# Redesigning a minibinder for a DUF3861 protein

The target was a DUF3861 domain-containing protein from Alphaproteobacteria.

Target sequence: MRREMMPSYSIIVTPHTPDQVPFRFEVRTHDDLKEIIGKVSAKGWFDEEETKAFCVGLKLFSGVMLKHRQHSLFAEFLAPFGAFMKTLKTWS

Starting binder: SKQELLDILEAILWEIEGAFRNLKKRRREFARARKSGEPSEVERAIEEGIEILQGLIERARRNLEKGEVSEEELDELYNRLEETKEAVDRAAQ

Modelled complex:
Amino acid sequence: MRREMMPSYSIIVTPHTPDQVPFRFEVRTHDDLKEIIGKVSAKGWFDEEETKAFCVGLKLFSGVMLKHRQHSLFAEFLAPFGAFMKTLKTWS
Amino acid sequence: SKQELLDILEAILWEIEGAFRNLKKRRREFARARKSGEPSEVERAIEEGIEILQGLIERARRNLEKGEVSEEELDELYNRLEETKEAVDRAAQ
């Protein structure tokens, strides 16, 4: 069995539309998605499915953005995103 | 602006903190599974990674306390995080 130090996931998107096929991609994160989902779930802000979507979406998006932080696509968004992360981290 | 760089630092710090927590979890898992009394090569790499990440966290927090950080420092913090991740992953193979 392969041992990985940082969390690694296969993300499979399975359309429920007939005639469309699943697609897959691999991601690596710096922390455990299930743990993040648990922390946000404890806040009581969203239902269970929304919490999963929020947490997974947040970590996947931020990972790509921070890796490519010099890309002009993010020029005006990176700082507001950082402020949002600070708010999220300190909310309680 | 100065505040914009500090906000970006917050996002990077979040990632460093996540990696730090994850490596501490791995340290416990490998220690629990160890059959000998001596730490393995993987365990030693995990410990080194934890020390590096802890230093990066302290460094980032000092920048936040001072109220300033350069783009070069942001790049260095992120690059060191990625290097540490890769080094520990290599030792685990």

Every structure and outcome here was computed by comparing predicted complexes, and none was measured.

1. Carrying D7N, the binder was essentially unchanged in predicted binding relative to the starting design. On the binder's first helix, aspartate and asparagine both rested against the target's A79, G82 and A83. These small residues offer no charged partner, which may be why removing the negative charge mattered so little. The starting sequence remained the working design.

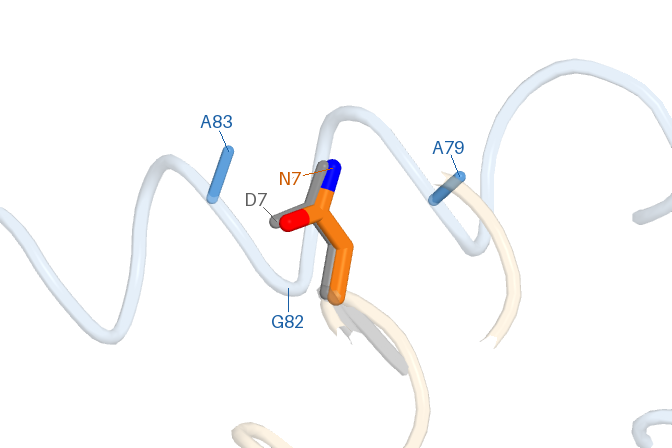
D7N beside the target's A79, G82 and A83, with the old side chain in gray, the new one in orange and target residues in blue. Only one of the repeated predictions is pictured each time, with dashes for its possible hydrogen bonds; the discussion ignores those that don't recur across predictions.

2. In the modelled complex, the A19M variant bound more favorably than the working design, and it took over that role. The alanine, midway along the first helix, had touched the target's M6 and H30 and formed a backbone hydrogen bond with H30. Methionine kept only the packing against H30, while the binder's W14 shifted toward the target's L58 and K59. A longer, flexible side chain may have filled the space better, though the contacts alone did not explain the gain.

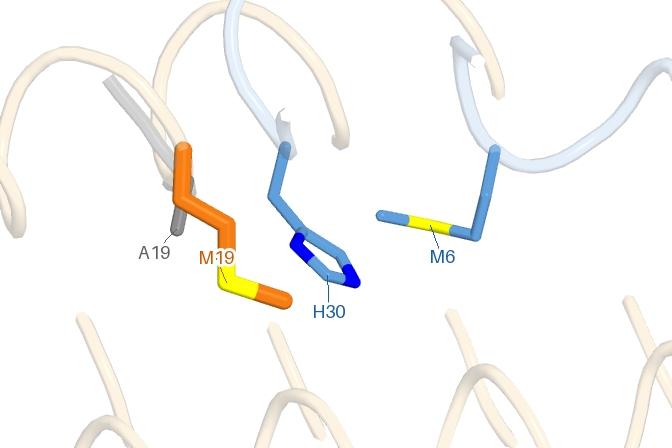
A19M with the target's M6 and H30.

3. With E10D and K25F applied to the first helix, predicted binding was sharply reduced. The shorter aspartate at position 10 still touched the target's K86 but lost glutamate's salt bridge to K89. Phenylalanine at 25 gave up lysine's salt bridge to the target's D32 and found no stable partner, and the binder's R26 let go of the target's M5. Lost charge pairing was a plausible cause, but neither replacement could be blamed individually. Both were discarded.

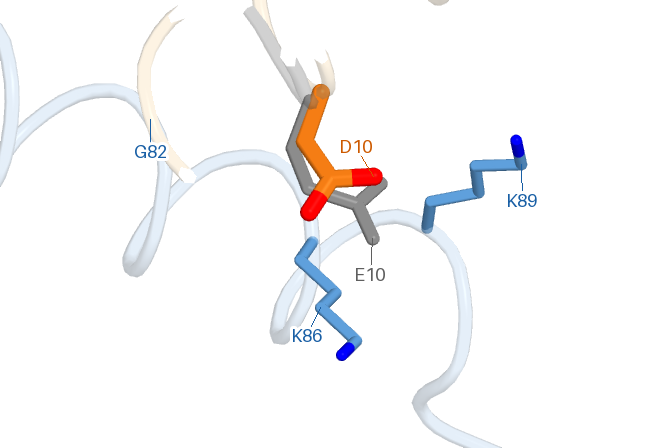
E10D with the target's G82, K86 and K89.

4. As for I8K with G18N, the binder ended up binding worse in the prediction, so the pair was dropped. Lysine at 8 still lay against the target's L78 and A79, putting a charged group near a nonpolar patch. Farther along the first helix, G18 had grazed the target's H30 and D31, and asparagine only brushed D31 and K59. The binder's A11 also lost touch with the target's F81. Either replacement could have disturbed how the helix sat.

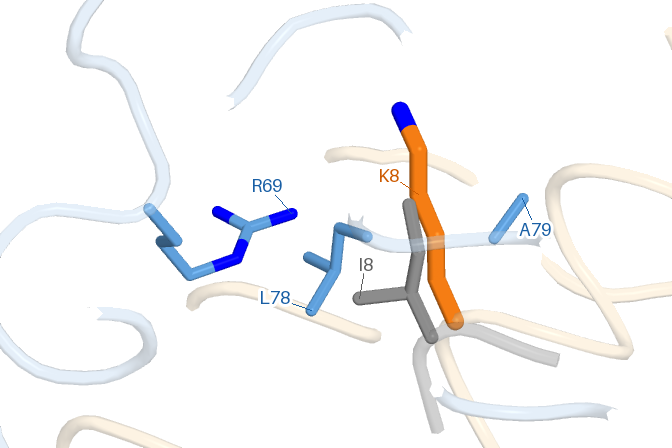
I8K with the target's R69, L78 and A79.

5. When F30M was applied, the computed strength of binding stayed about the same. The phenylalanine, late in the first helix, had leaned on the target's E4 and M5. Methionine made no lasting contact, and the binder's I46 lost its hold on M5 too. This packing apparently contributed little, and the working design kept F30.

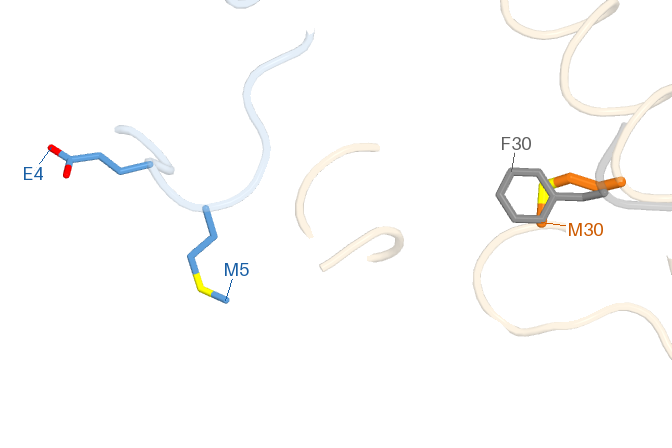
F30M with the target's E4 and M5.

6. I46L against the working design came out as a tie in predicted binding. Isoleucine had reached the target's M5 from the binder's second helix, whereas leucine had no consistent contact. As in the previous step, that particular touch on M5 seemed dispensable. I46 stayed.

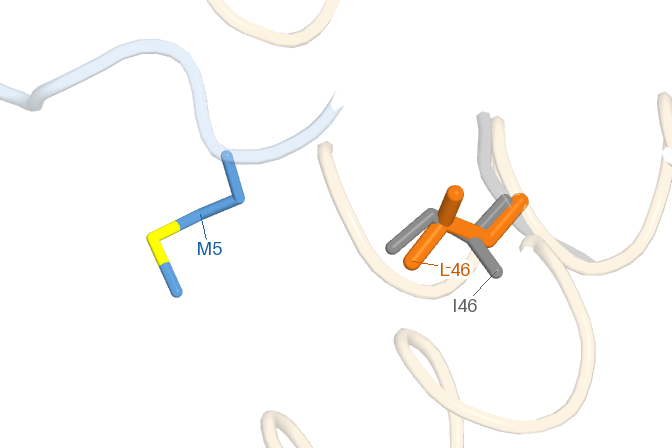
I46L with the target's M5.

7. Carrying E17R and V42A, the binder was impaired in predicted binding. E17, on the first helix, had formed a salt bridge with the target's K89, and arginine put a positive charge beside that lysine instead. On the second helix, shrinking V42 to alanine removed its contact with the target's M5. Charge repulsion was a likely contributor, although the two effects were not separated. Neither replacement was kept.

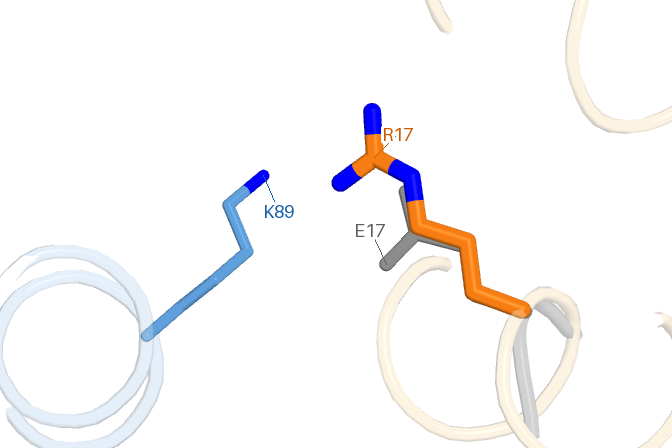
E17R with the target's K89.

8. In the modelled complex, the I8L variant bound less favorably than the working design and was set aside. Isoleucine had nestled against the target's L78 and A79, while leucine only skimmed L66 and L78. Farther away, the binder's N22 lost the target's P7, and its R26 and F30 lost their packing against M5. Since the two side chains differ mainly in where they branch, this site seemed to care about shape as well as nonpolar character.

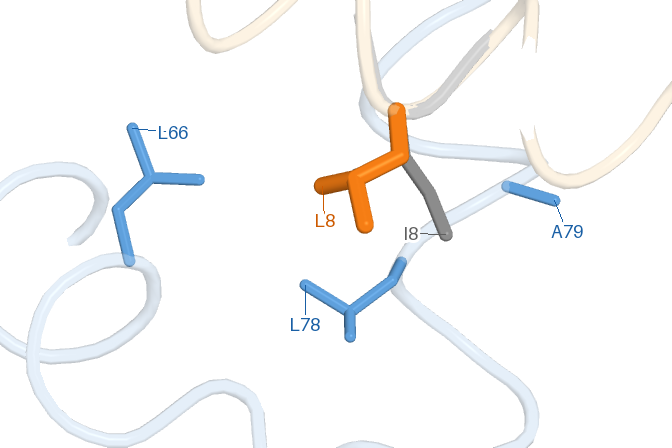
I8L with the target's L66, L78 and A79.

9. With I12N and K85M applied, predicted binding fell steeply. I12, on the first helix, had lightly touched the target's L66, and K85, on the third, had rested against its H30. The variant could not be placed reliably on the target, so its new contacts were unknown. A polar asparagine may have been a poor neighbor for L66, but that was only a guess with both positions changed. The working design stood.

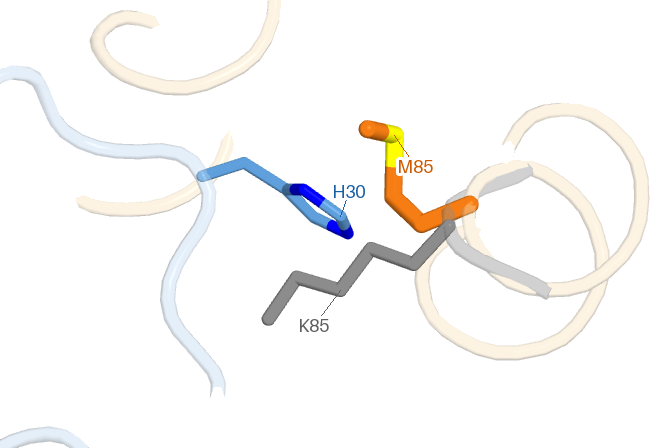
K85M with the target's H30.

10. As for F30I, the binder was predicted to bind about as well as before. Like methionine, isoleucine failed to keep the ring's contacts with the target's E4 and M5, and the binder's I46 again parted from M5. This strengthened the impression that position 30 did not need an aromatic residue. The replacement was not adopted.

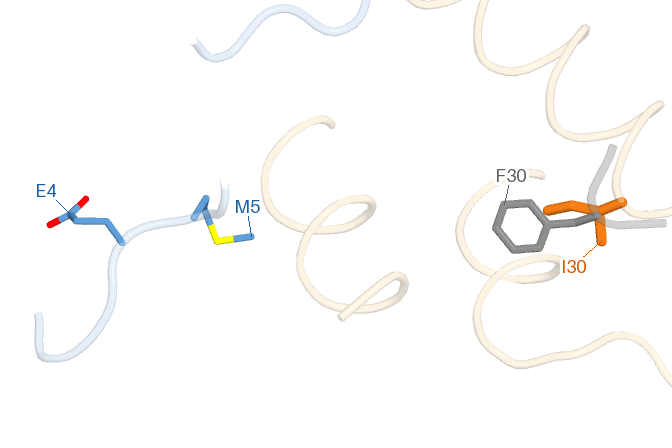
F30I with the target's E4 and M5.

11. When K2Q was applied, the modelled interaction strengthened, and the variant became the working design. Neither lysine nor glutamine, at the very start of the first helix, made lasting contact with the target. The only other change was that the binder's V88 moved off the target's M6, so the contacts did not account for the result. Removing a positive charge near a helix's N-terminus can stabilize it, which offered one possible indirect explanation.

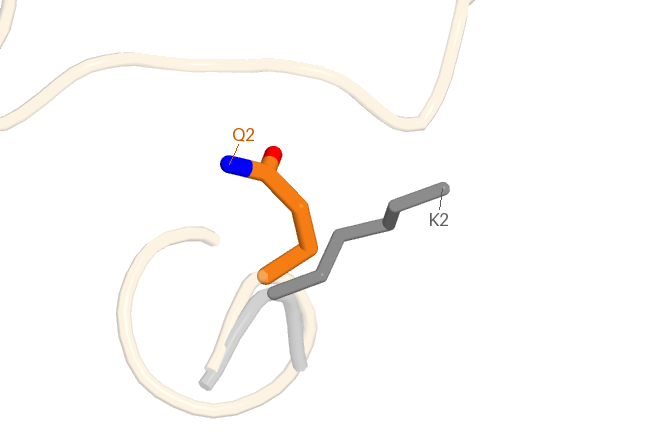
K2Q, with no target residue close enough to be drawn.

12. Between E82L and the working design, the predicted advantage went to the working design. Glutamate on the third helix had hydrogen-bonded to the target's H30. Leucine cannot make that bond and only grazed the histidine, and the binder's Y78 lost its packing against the target's R69. New salt bridges elsewhere did not appear to compensate, so E82 stayed.

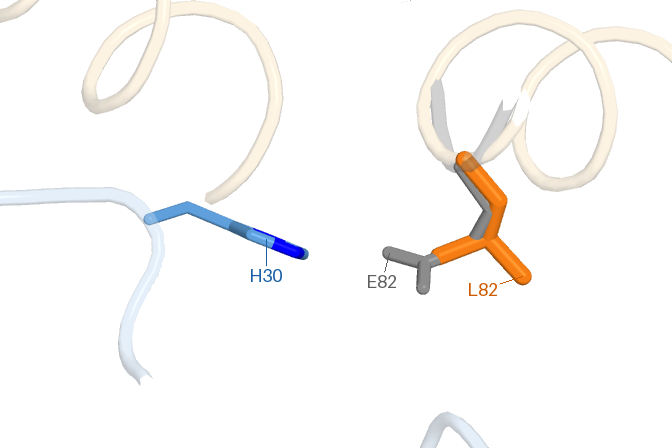
E82L with the target's H30.

13. Carrying L13I, the binder showed no real change in predicted binding. Both side chains made only glancing contact with the target's K89 from the first helix. With so little surface involved, the branching that seemed important at position 8 presumably had little to affect here. L13 was retained.

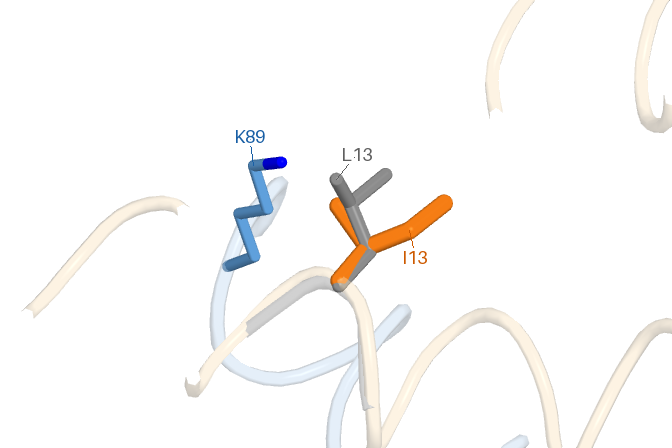
L13I with the target's K89.

14. In the modelled complex, the R21W variant bound less favorably than the working design. From the first helix, arginine had formed salt bridges with the target's D31 and E35, while also lying near the positive K39. Tryptophan made no stable contact. A bulky, largely nonpolar ring may have been ill suited to these charged surroundings, so the lost bridges were not necessarily the cause. The replacement was dropped.

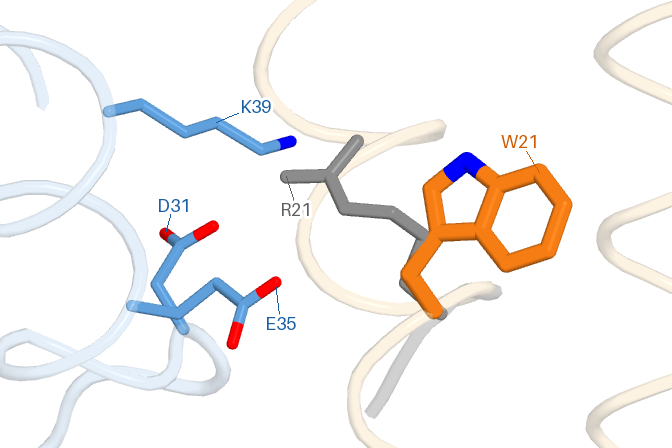
R21W with the target's D31, E35 and K39.

15. With K85V and D89E applied to the third helix, predicted binding was enhanced. Valine touched the target's M6, as lysine had by this stage. The longer glutamate at 89 kept aspartate's salt bridge to the target's R28, added hydrogen bonds to the backbone of M5 and M6, and lay against M5. The binder's W14 also gained a hydrogen bond to the target's D31. Glutamate's extra reach was an appealing explanation, but the replacements were only tested together, and both entered the working design.

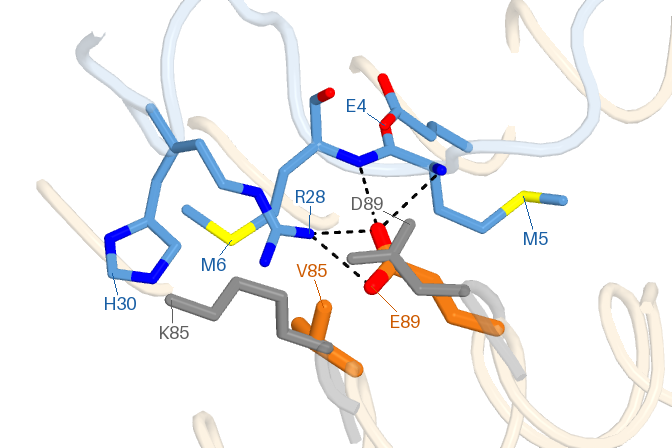
D89E and K85V with the target's E4, M5, M6, R28 and H30.

16. As for I12F, the binder ended up binding better in the prediction, and the replacement was carried forward. Where isoleucine had just brushed the target's L66, phenylalanine settled against both L66 and R69. An aromatic ring can cover a leucine and lie along an arginine, so it probably filled space that had been underused. The gain came even though the binder's R21 lost its salt bridge to the target's D31.

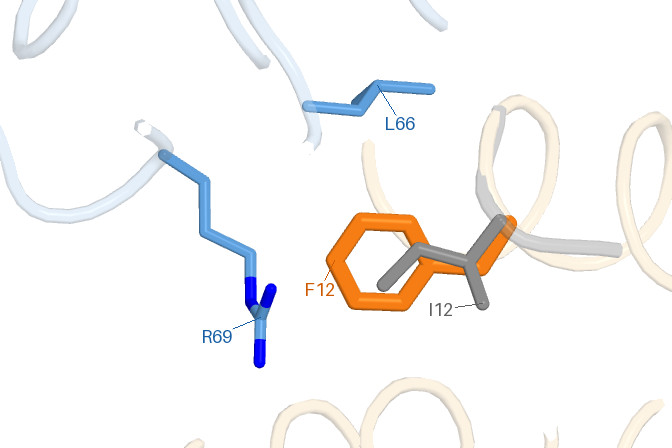
I12F with the target's L66 and R69.

17. When E10Q and G18E were applied, the predicted interaction weakened greatly. Glutamine at 10 preserved the contact with the target's K86. At 18, glycine had scarcely met the target's H30 and D31, but glutamate pressed against D31, acid beside acid. Hydrogen bonds from the binder's W14 to D31 and from its M19 to H30 disappeared, along with its K25 salt bridge to D32. Crowding and repulsion at 18 looked the likelier cause, though E10Q was not ruled out. Both were discarded.

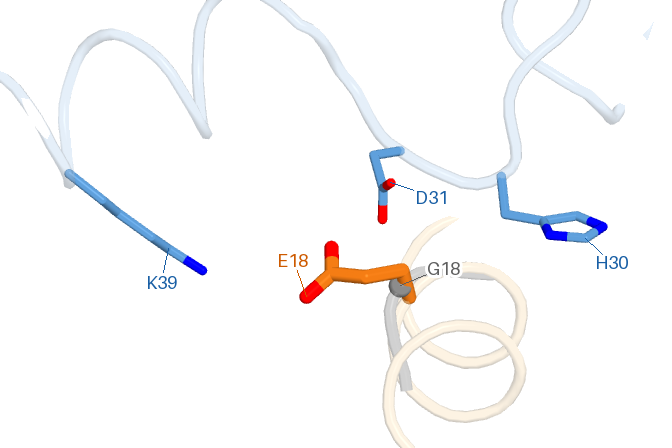
G18E with the target's H30, D31 and K39.

18. R21N against the working design was a draw in predicted binding. Asparagine had no regular partner, giving up arginine's remaining salt bridge to the target's E35 but also its unfavorable closeness to K39. Those effects may have offset each other. Set beside R21W, this suggested that the site accepted a small polar residue more readily than a large ring. R21 stayed.

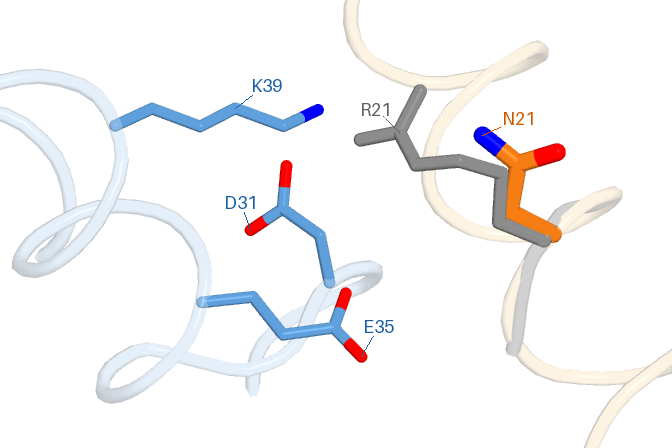
R21N with the target's D31, E35 and K39.

19. Carrying A33V, the binder was about level with the working design in predicted binding. Near the end of the first helix, valine turned alanine's slight touch on the target's M1 into fuller packing, and the binder's E29 reached M1 as well. Chain ends are often mobile, which may explain why the added contact brought no clear benefit. The replacement was not kept.

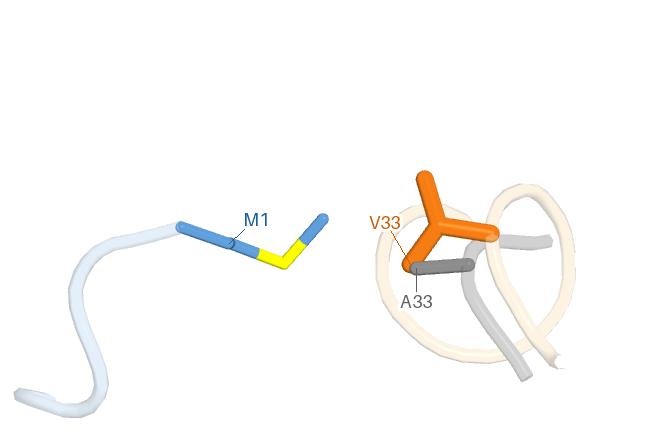
A33V with the target's M1.

The best design was the one from step 16, combining K2Q, I12F, A19M, K85V and D89E. Its interface was modelled with confidence, and it was predicted to bind far better than the starting design.

Final binder: SQQELLDILEAFLWEIEGMFRNLKKRRREFARARKSGEPSEVERAIEEGIEILQGLIERARRNLEKGEVSEEELDELYNRLEETVEAVERAAQ

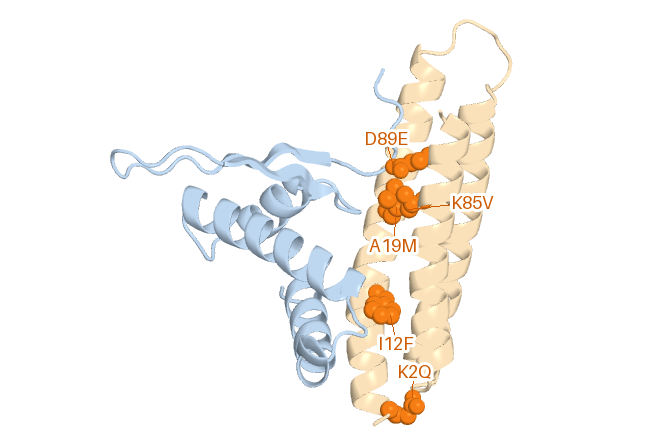
The whole final complex, with the target in pale blue, the binder in pale orange and the side chains that differ from the start as orange spheres.

The predictions favored a binder whose first helix brought well-shaped nonpolar residues to the target's helices: isoleucine at 8 against L78 and A79, and phenylalanine at 12 against L66 and R69. Methionine was preferred to alanine at 19, where it finally touched the target's M5, M6 and H30 and had the backbone hydrogen bond to H30 back. The binder's W14 lay against the target's M85, L88 and K89, and its E15 paired with K59, but neither was varied.

Around that core, the predictions favored glutamate at 17 facing the target's K89, lysine at 25 facing its D32, and glycine at 18 leaving room for its D31, although this evidence came from paired replacements. On the third helix, valine at 85 and glutamate at 89 together suited the target's M5, M6 and R28. Glutamate beat leucine at 82, even though its hydrogen bond to H30 was absent from the final model. Away from the interface, glutamine beat lysine at 2.

Binder positions 7, 13, 30, 33 and 46 tolerated the replacements tried, and extra packing at the target's very tip earned nothing clear. The predictions argued against leucine at 8 and tryptophan at 21 and, less directly, against breaking salt bridges at 10 and 25 together, or placing new like charges beside the target's D31 or K89.